# Mutating a nanobody against *Aeropyrum* Rpo11

The target is Rpo11, a subunit of the DNA-directed RNA polymerase of *Aeropyrum*, and the binder is a nanobody (VHH).

Target sequence: MERLRIIRESRGSYVIQVYGEDHTLGTLLVEAIKRVSNPKLAYYEAVHPMEDIIQVYVKYEDDVDIKEVLRKASDYLLEVIGDFRRRYLEALERRGGGG

Starting nanobody: QVQLVESGGGLVQAGGSLRLSCAASGSSFRIFDVGWYRQAPGKQREVVATSNSGGTTYYADSVKGRFTISRDNDKNTVDLQMNNLKPEDTADYYCRAIVLLSDDYAEAYWGQGTQVTVSS

Predicted starting complex, target first:
Amino acid sequence: MERLRIIRESRGSYVIQVYGEDHTLGTLLVEAIKRVSNPKLAYYEAVHPMEDIIQVYVKYEDDVDIKEVLRKASDYLLEVIGDFRRRYLEALERRGGGG
Amino acid sequence: QVQLVESGGGLVQAGGSLRLSCAASGSSFRIFDVGWYRQAPGKQREVVATSNSGGTTYYADSVKGRFTISRDNDKNTVDLQMNNLKPEDTADYYCRAIVLLSDDYAEAYWGQGTQVTVSS
């Protein structure tokens, strides 16, 4: 079972299908794509709510290397989550030291 | 390298029927989603009917009950049966296929189109 599929609809126009995910990843992925690239349009839909399938629609003025965009988007998300984790762990250590 | 070739268009009187066919050819491909689109002079291309890999079909409201999409995965064909044709169905009809090029990557391919003219 594939977990992700890229569909190139035309020059600069892509649909990324993500299986087994919901609004949380859809929102994060759209935001990351906007952050690491300059799309004319980026949004997602939950196509089959009971099947946990989202589709992310991305359109650019000109064609792009969509696999590179997605790699950069995933790297960005990992950095953001890693930063949150560090802050959380530091907060726990302050609690344990505290008074 | 996938090629889509439409056939079956022509001139028909209102109330008549036509069957469009789209044949896919090429090397090392698997068709995922297919559909028929149309474009009347001076208008944007619009969806007519689609069939996804799971067998779910979609029809534009303007053609529901009159048009039927069917696919034959063994022959790599997709047909559009058009019944009770109306002058407003006059358009160039295009076949579109989403073709899997690898496990996680697909591309859309279009045929050259076939003309349907419905006379009153």

Numbering runs sequentially along each chain rather than following an antibody scheme. All structures and binding outcomes here were computed, and none was measured.

In the starting model, the nanobody's CDR3 lay along a target strand running from Leu4 to Glu9. Nanobody Asp104, Ala106 and Ala108 formed backbone hydrogen bonds with target Ile6 and Arg8, much as neighbouring strands do in a sheet. Nanobody Arg96 made a salt bridge with target Glu9, while Phe32 in CDR1 and Leu100 in CDR3 rested against target Arg5.

Each round mutated the parent, meaning the best design so far, and was compared with it. Below, residues belong to the nanobody unless labelled as the target's.

## Round 1: Y58F + E107Q

Tyr58 in CDR2 had no stable target contact, and Glu107 in CDR3 lay against target Arg8. The variant was predicted to bind much more weakly and was discarded. It could not be placed reliably on the target. Removing a negative charge beside an arginine may have hurt, but the mutations were not tested separately.

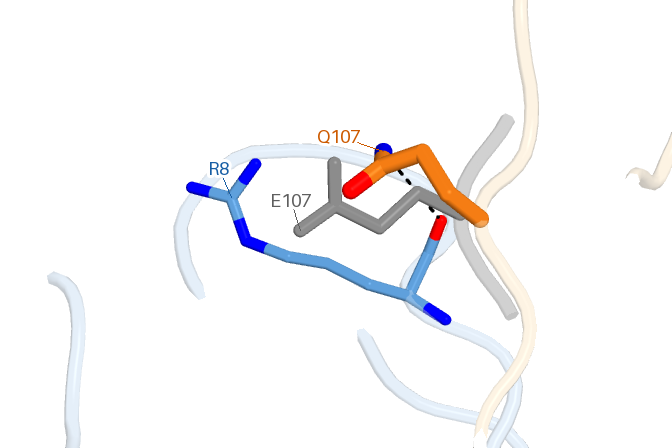
E107Q beside target Arg8, with the old side chain in gray, the new one in orange and target residues in blue. Each close-up shows one of several predicted models, with close polar atoms joined by dashes; the text goes by what most predictions agree on, which may be fewer bonds.

## Round 2: I98A + E107L

Within CDR3, Ile98 packed against target Ile7 and Glu107 against target Arg8. The calculation strongly disfavored this pair, so the parent stayed. No dependable binding mode emerged. Alanine probably left Ile7 poorly covered, while leucine offered the arginine no polar partner.

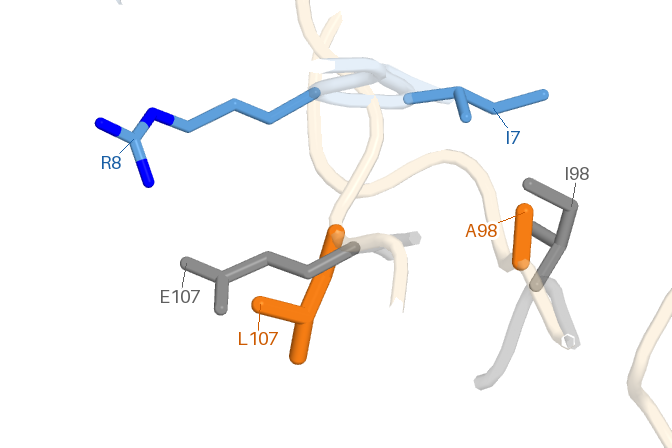
I98A + E107L near target Ile7 and Arg8, with the variant overlaid on the parent's pose.

## Round 3: Y58F + D104P + A106Y + E107Q

Tyr58 had no stable contact, Asp104 and Ala106 paired with the target backbone, Ala106 also touched target Ile7, and Glu107 met target Arg8. Predicted binding improved, and this variant became the parent.

The backbone pairing survived. Pro104 added packing against target Leu4, while Tyr106 lay against target Arg5 and Ile7 and hydrogen-bonded to target Glu2. Gln107 bonded to the backbone of target Arg8, and Phe58 made no lasting contact. Elsewhere, Asp33 gained a salt bridge with target Arg5 and Tyr105 shifted from target Arg8 to Lys67, while Leu100 lost its contact.

Because Y58F + E107Q had fared badly in round 1, the difference lay with D104P, A106Y or both. Proline may hold the loop in shape while tyrosine covers more of the strand.

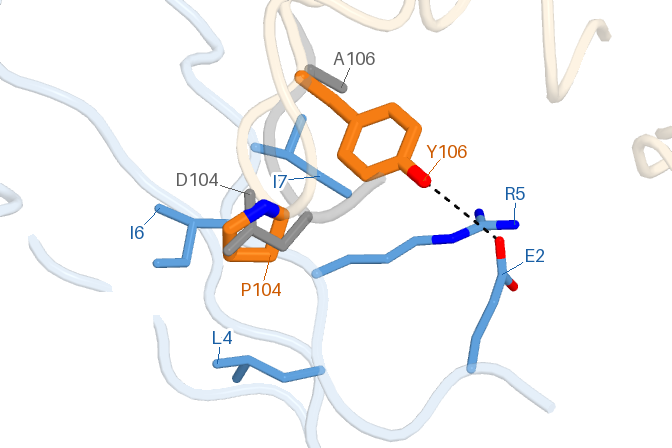
A106Y and D104P beside target Glu2, Leu4, Arg5, Ile6 and Ile7.

## Round 4: P104G

Pro104 touched target Leu4 and shared a backbone hydrogen bond with target Ile6. Glycine was predicted to destabilize the complex greatly and was not kept. The variant had no convincing pose, plausibly because glycine removes both the ring's packing surface and its restraint on the backbone.

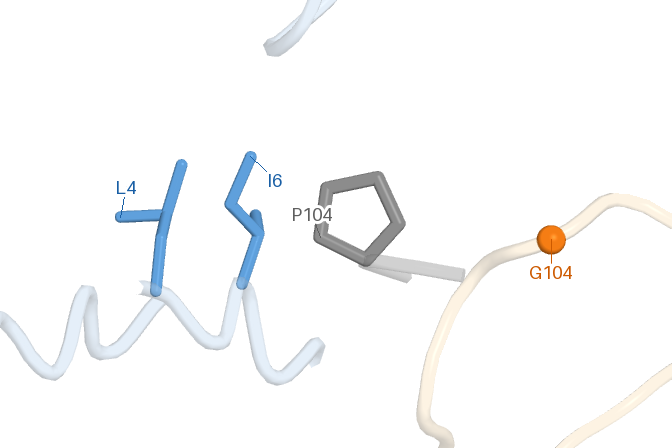
P104G near target Leu4 and Ile6, superimposed on the parent's pose.

## Round 5: A108K

Ala108 in CDR3 paired with the backbone of target Arg8 and sat against target Glu9. The lysine variant was a far poorer predicted binder, leaving the parent in place. Its position on the target was uncertain. Although lysine could in principle complement Glu9, its long side chain may not fit where the backbones run so close.

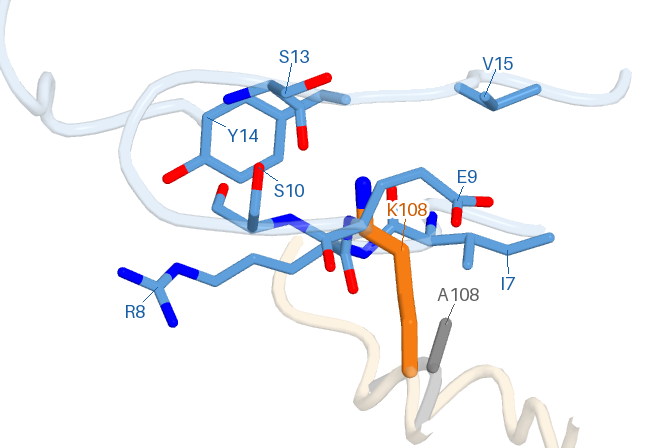
A108K overlaid on the parent's pose, with target residues including Ile7, Arg8 and Glu9.

## Round 6: F32W + Y105V

Phe32 only grazed target Glu2 and Arg5, whereas Tyr105 in CDR3 packed against target Ile6 and Lys67. This variant was predicted to bind more tightly and became the parent.

Trp32 had no stable contact, Val105 kept tyrosine's partners, and Ser102 gained a hydrogen bond to target Lys67. Valine suits an extended strand and may have let the loop settle nearer the target helix bearing Lys67, though neither mutation was tested alone.

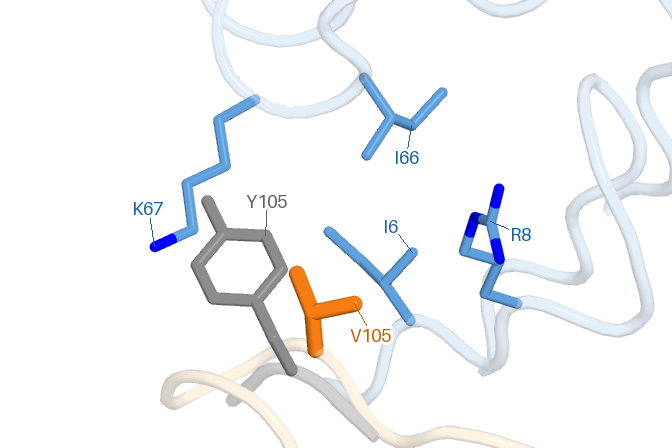
Y105V among target Ile6, Arg8, Ile66 and Lys67.

## Round 7: P104R

Pro104 still rested on target Leu4 and bonded to the backbone of target Ile6. With arginine, predicted binding was reduced, and proline was retained.

Arg104 kept the backbone bond and formed a salt bridge with target Glu2. However, the Leu4 packing disappeared, as did Ser102's bond to target Lys67. The new charge pair apparently could not replace proline's fit.

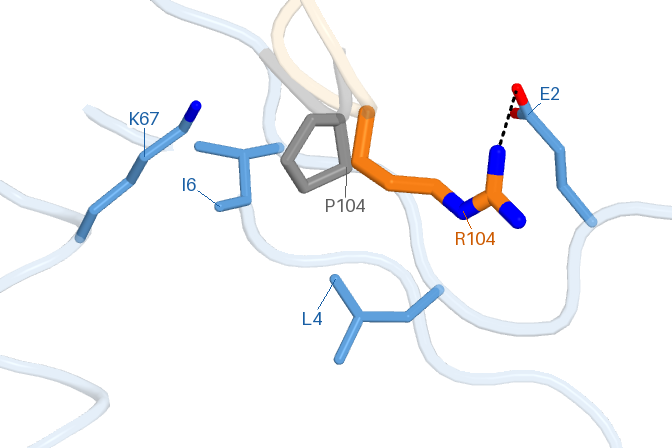
P104R with target Glu2, Leu4, Ile6 and Lys67.

## Round 8: Y106L

Tyr106 lay against target Arg5 and paired with the backbone of target Ile6 and Arg8. Leucine was disfavored by the calculation and dropped.

Leu106 preserved its backbone bonds but packed against target Ile7 instead of Arg5. Pro104 moved toward target Lys67, losing its Leu4 contact and its bond to Ile6. A flat aromatic ring against the arginine may therefore help align the neighbouring loop.

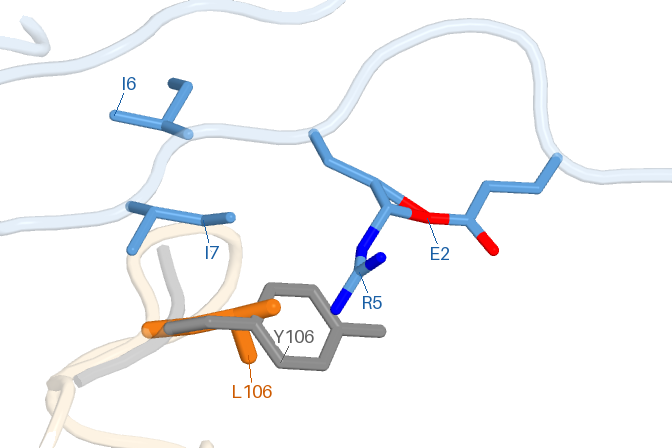
Y106L alongside target Glu2, Arg5, Ile6 and Ile7.

## Round 9: P104E + A108S

Both old residues paired with the target backbone, with Pro104 also touching target Leu4 and Ala108 touching target Glu9. The variant was predicted to bind more weakly, so the parent stood.

Ser108 and framework residue Trp110 gained hydrogen bonds to target Glu9. But Glu104 gave up the Leu4 packing and put a negative charge near target Glu2, and Ser102 lost its bond to target Lys67. Those costs probably outweighed any benefit from serine.

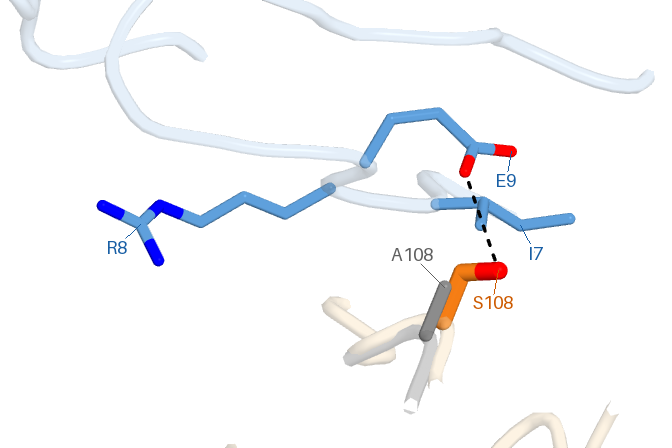
A108S next to target Ile7, Arg8 and Glu9.

## Round 10: T57P + F58Y + P104N + Y106A

In CDR2, Thr57 had no stable contact and Phe58 now touched target His48. Pro104 and Tyr106 packed against target Leu4 and Arg5, respectively. Predicted binding fell sharply, and the set was rejected. No trustworthy pose was found. Losing both CDR3 rings is a likely cause, though the CDR2 mutations may have contributed.

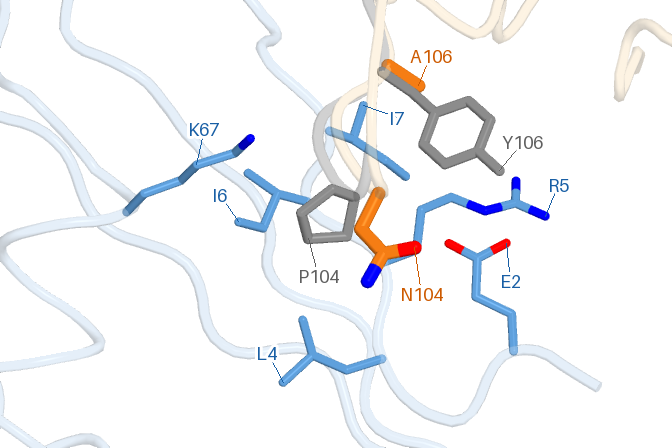
Y106A and P104N near target residues including Leu4, Arg5 and Ile6.

## Round 11: F58Y + P104D + V105Y + Y106A

These mutations restored starting residues where Phe58 met target His48 and where Pro104, Val105 and Tyr106 met target Leu4, Ile6, Lys67 and Arg5. The calculation heavily disfavored the reversal, and the parent remained. The complex could not be modelled with confidence. As in round 1, Gln107 was present without Pro104 and Tyr106, suggesting that it works only with suitable neighbours.

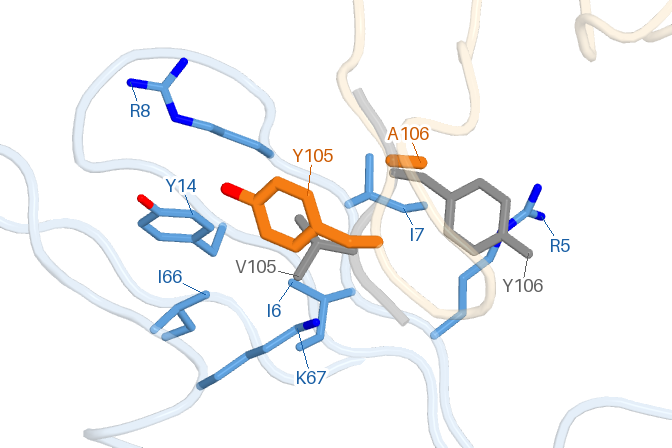
Y106A and V105Y with target residues including Arg5, Ile6, Ile7 and Lys67.

## Round 12: D33P + I98V

Asp33 in CDR1 formed a salt bridge with target Arg5, and Ile98 covered target Ile7. The result was a poorer predicted binder and was set aside.

Pro33 merely brushed Arg5, while Val98 still reached Ile7. The lost salt bridge is the most visible explanation, but valine's smaller surface may also have mattered.

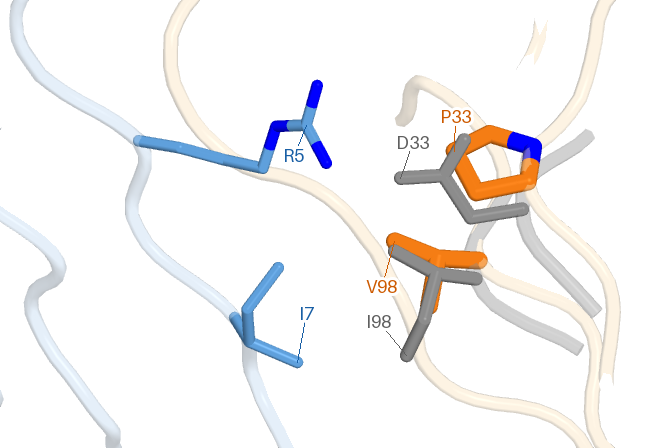
I98V and D33P facing target Arg5 and Ile7.

## Round 13: P104W + Q107F

Pro104 packed against target Leu4, while Gln107 lay along target Arg8 and hydrogen-bonded to its backbone and side chain. The pair was predicted to destabilize the complex severely and was not carried forward. No reliable pose resulted. Tryptophan lacks proline's backbone restraint and phenylalanine cannot replace glutamine's side-chain bonds, so either could be responsible.

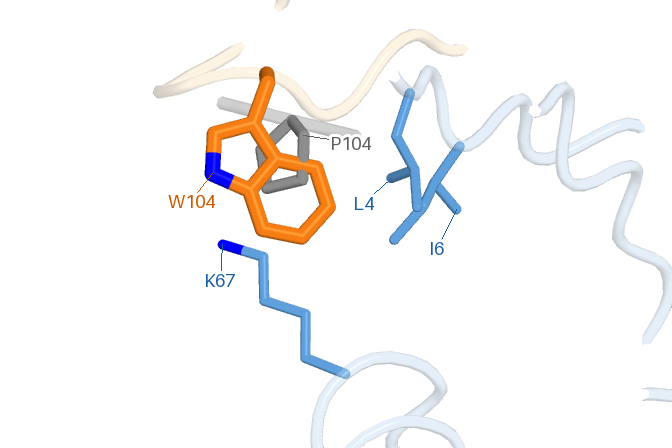
P104W near target Leu4, Ile6 and Lys67.

## Round 14: I98L

Ile98 made a hydrophobic contact with target Ile7. Leucine was predicted to stabilize the complex, giving a new parent.

Leu98 touched the same residue, while target Glu9 exchanged its salt bridge with Arg96 for a hydrogen bond with Trp110. Leucine is the same size as isoleucine but branches farther from the backbone, which may fit better here. The contacts alone do not settle the reason.

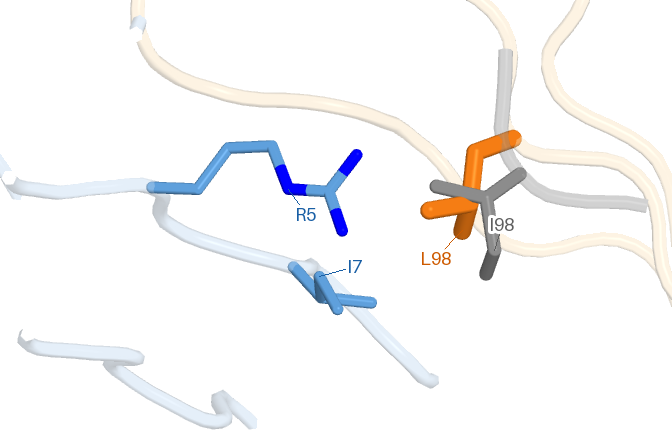
I98L beside target Arg5 and Ile7.

## Round 15: S28N + D103S

Ser28 in CDR1 had no stable contact, and Asp103 in CDR3 hydrogen-bonded through its backbone to target Lys67. The calculation favored this variant, which became the parent.

Asn28 stayed clear of the target, and Ser103 kept the backbone bond. Pro104 gained packing against target Ile6, and Tyr106 now touched and hydrogen-bonded to target Glu2. The gain appears indirect, perhaps from a better-seated loop, and cannot be assigned to either mutation.

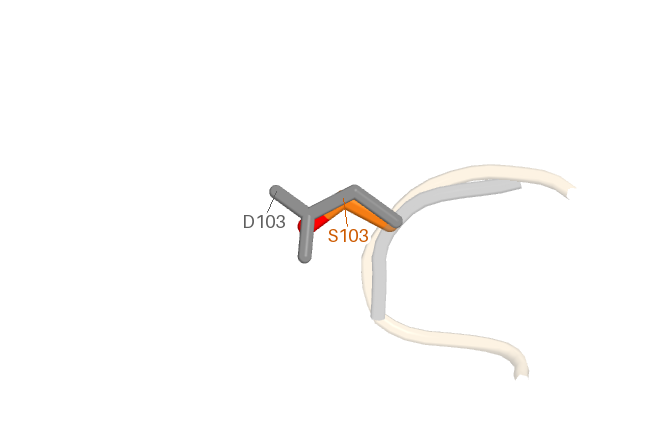
D103S, with no target residue close enough to be drawn.

## Round 16: P104E

Pro104 now packed against target Leu4 and Ile6 as well as bonding to the Ile6 backbone. The glutamate variant was predicted to bind far more weakly and was discarded.

Glu104 retained only the backbone bond, and Tyr106 no longer packed against target Glu2. Like the glycine and arginine results, this suggests that the position depends on proline's compact, rigid ring.

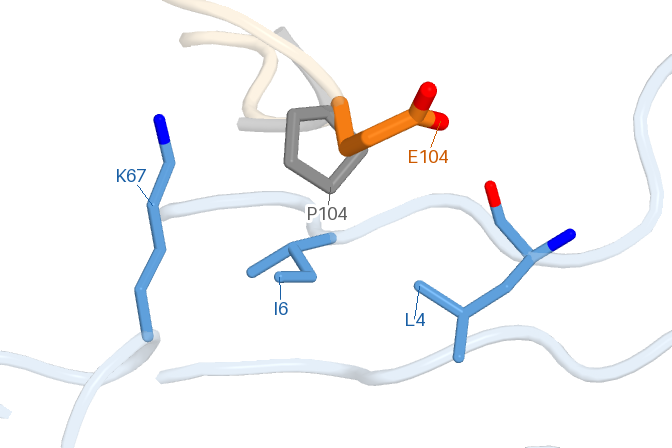
P104E with target Leu4, Ile6 and Lys67.

## Round 17: F58V + S102T

Phe58 made only a glancing contact with target Glu51, and Ser102 in CDR3 hydrogen-bonded to target Lys67. Predicted binding was essentially unchanged, so the parent was kept.

Val58 had no stable contact, while Thr102 preserved the bond and added packing against Lys67. Position 58 seems peripheral, and either small hydroxyl side chain appears to serve at 102.

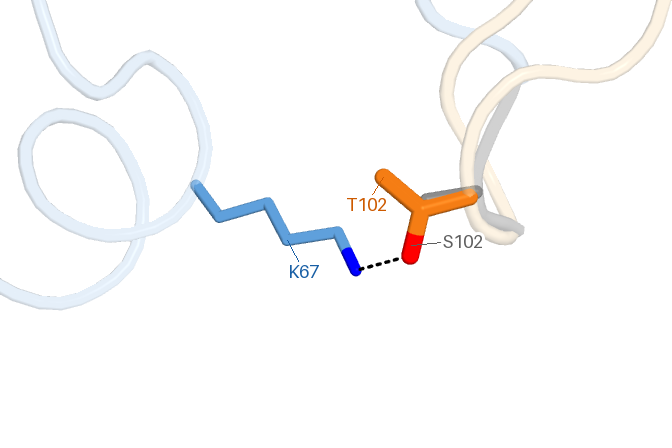
S102T beside target Lys67.

## Round 18: F58Y + L98S + S103N + A108S

Phe58 grazed target Glu51, Leu98 covered target Ile7, Ser103's backbone bonded to target Lys67, and Ala108 sat against target Glu9. Predicted binding was greatly reduced, and the parent stayed.

Tyr58 made no stable contact, Asn103 kept the backbone bond, and Ser98 hardly reached Ile7. Tyr106 shifted its packing from target Glu2 to Ile7. Ser108 hydrogen-bonded to Glu9, and Arg96 regained its salt bridge there. These polar gains probably could not offset the lost hydrophobic cover at 98, although no mutation was isolated.

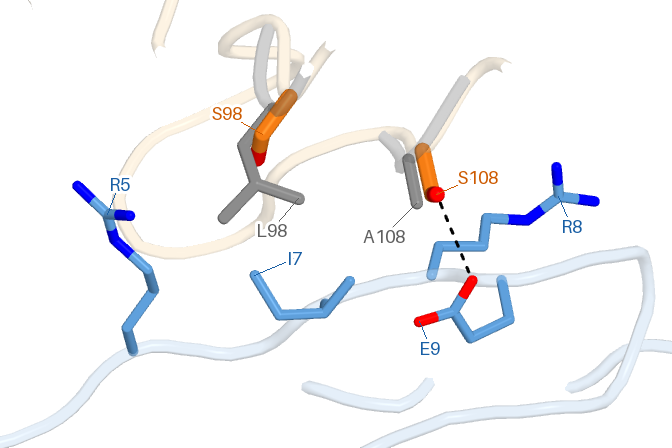
A108S and L98S along target Arg5, Ile7, Arg8 and Glu9.

## The resulting nanobody

The best design came from round 15 and carried S28N + F32W + Y58F + I98L + D103S + D104P + Y105V + A106Y + E107Q. It was a far better predicted binder than the starting nanobody, with a confidently modelled interface.

Final sequence: QVQLVESGGGLVQAGGSLRLSCAASGSNFRIWDVGWYRQAPGKQREVVATSNSGGTTFYADSVKGRFTISRDNDKNTVDLQMNNLKPEDTADYYCRALVLLSSPVYQAYWGQGTQVTVSS

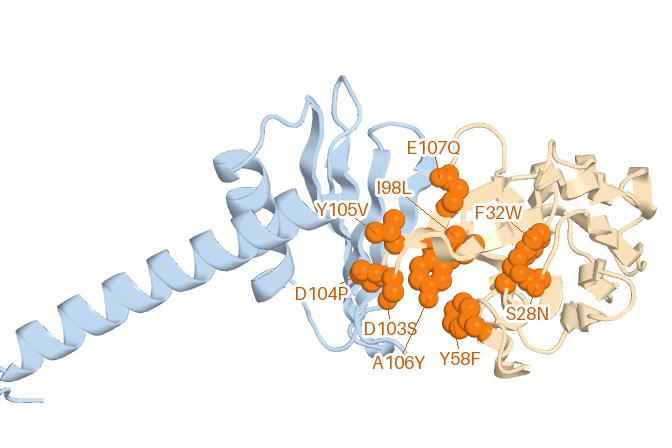
The final complex, with the target in pale blue, the nanobody in pale orange and side chains that differ from the start as orange spheres.

## What this target wants

The predictions favor a CDR3 that pairs with the backbone of target Ile6 and Arg8 through positions 104, 106 and 108. The clearest side-chain preferences are proline at 104 against target Leu4 and Ile6, tyrosine at 106 against target Arg5 and Glu2, and leucine at 98 against target Ile7.

The favored design also has a compact valine at 105, a hydrogen-bonding glutamine at 107 and a small alanine at 108. Around that core, Asp33 complements target Arg5, Trp110 bonds to target Glu9, and serine or threonine at 102 meets target Lys67. Support for most of these is less direct.

The calculations argue against replacing Pro104, putting leucine at 106 or putting lysine at 108. Variants that shrank residue 98 or made 107 hydrophobic also fared poorly, though always alongside other mutations. Added salt bridges and hydrogen bonds did not rescue predicted binding when close packing along the target strand was lost.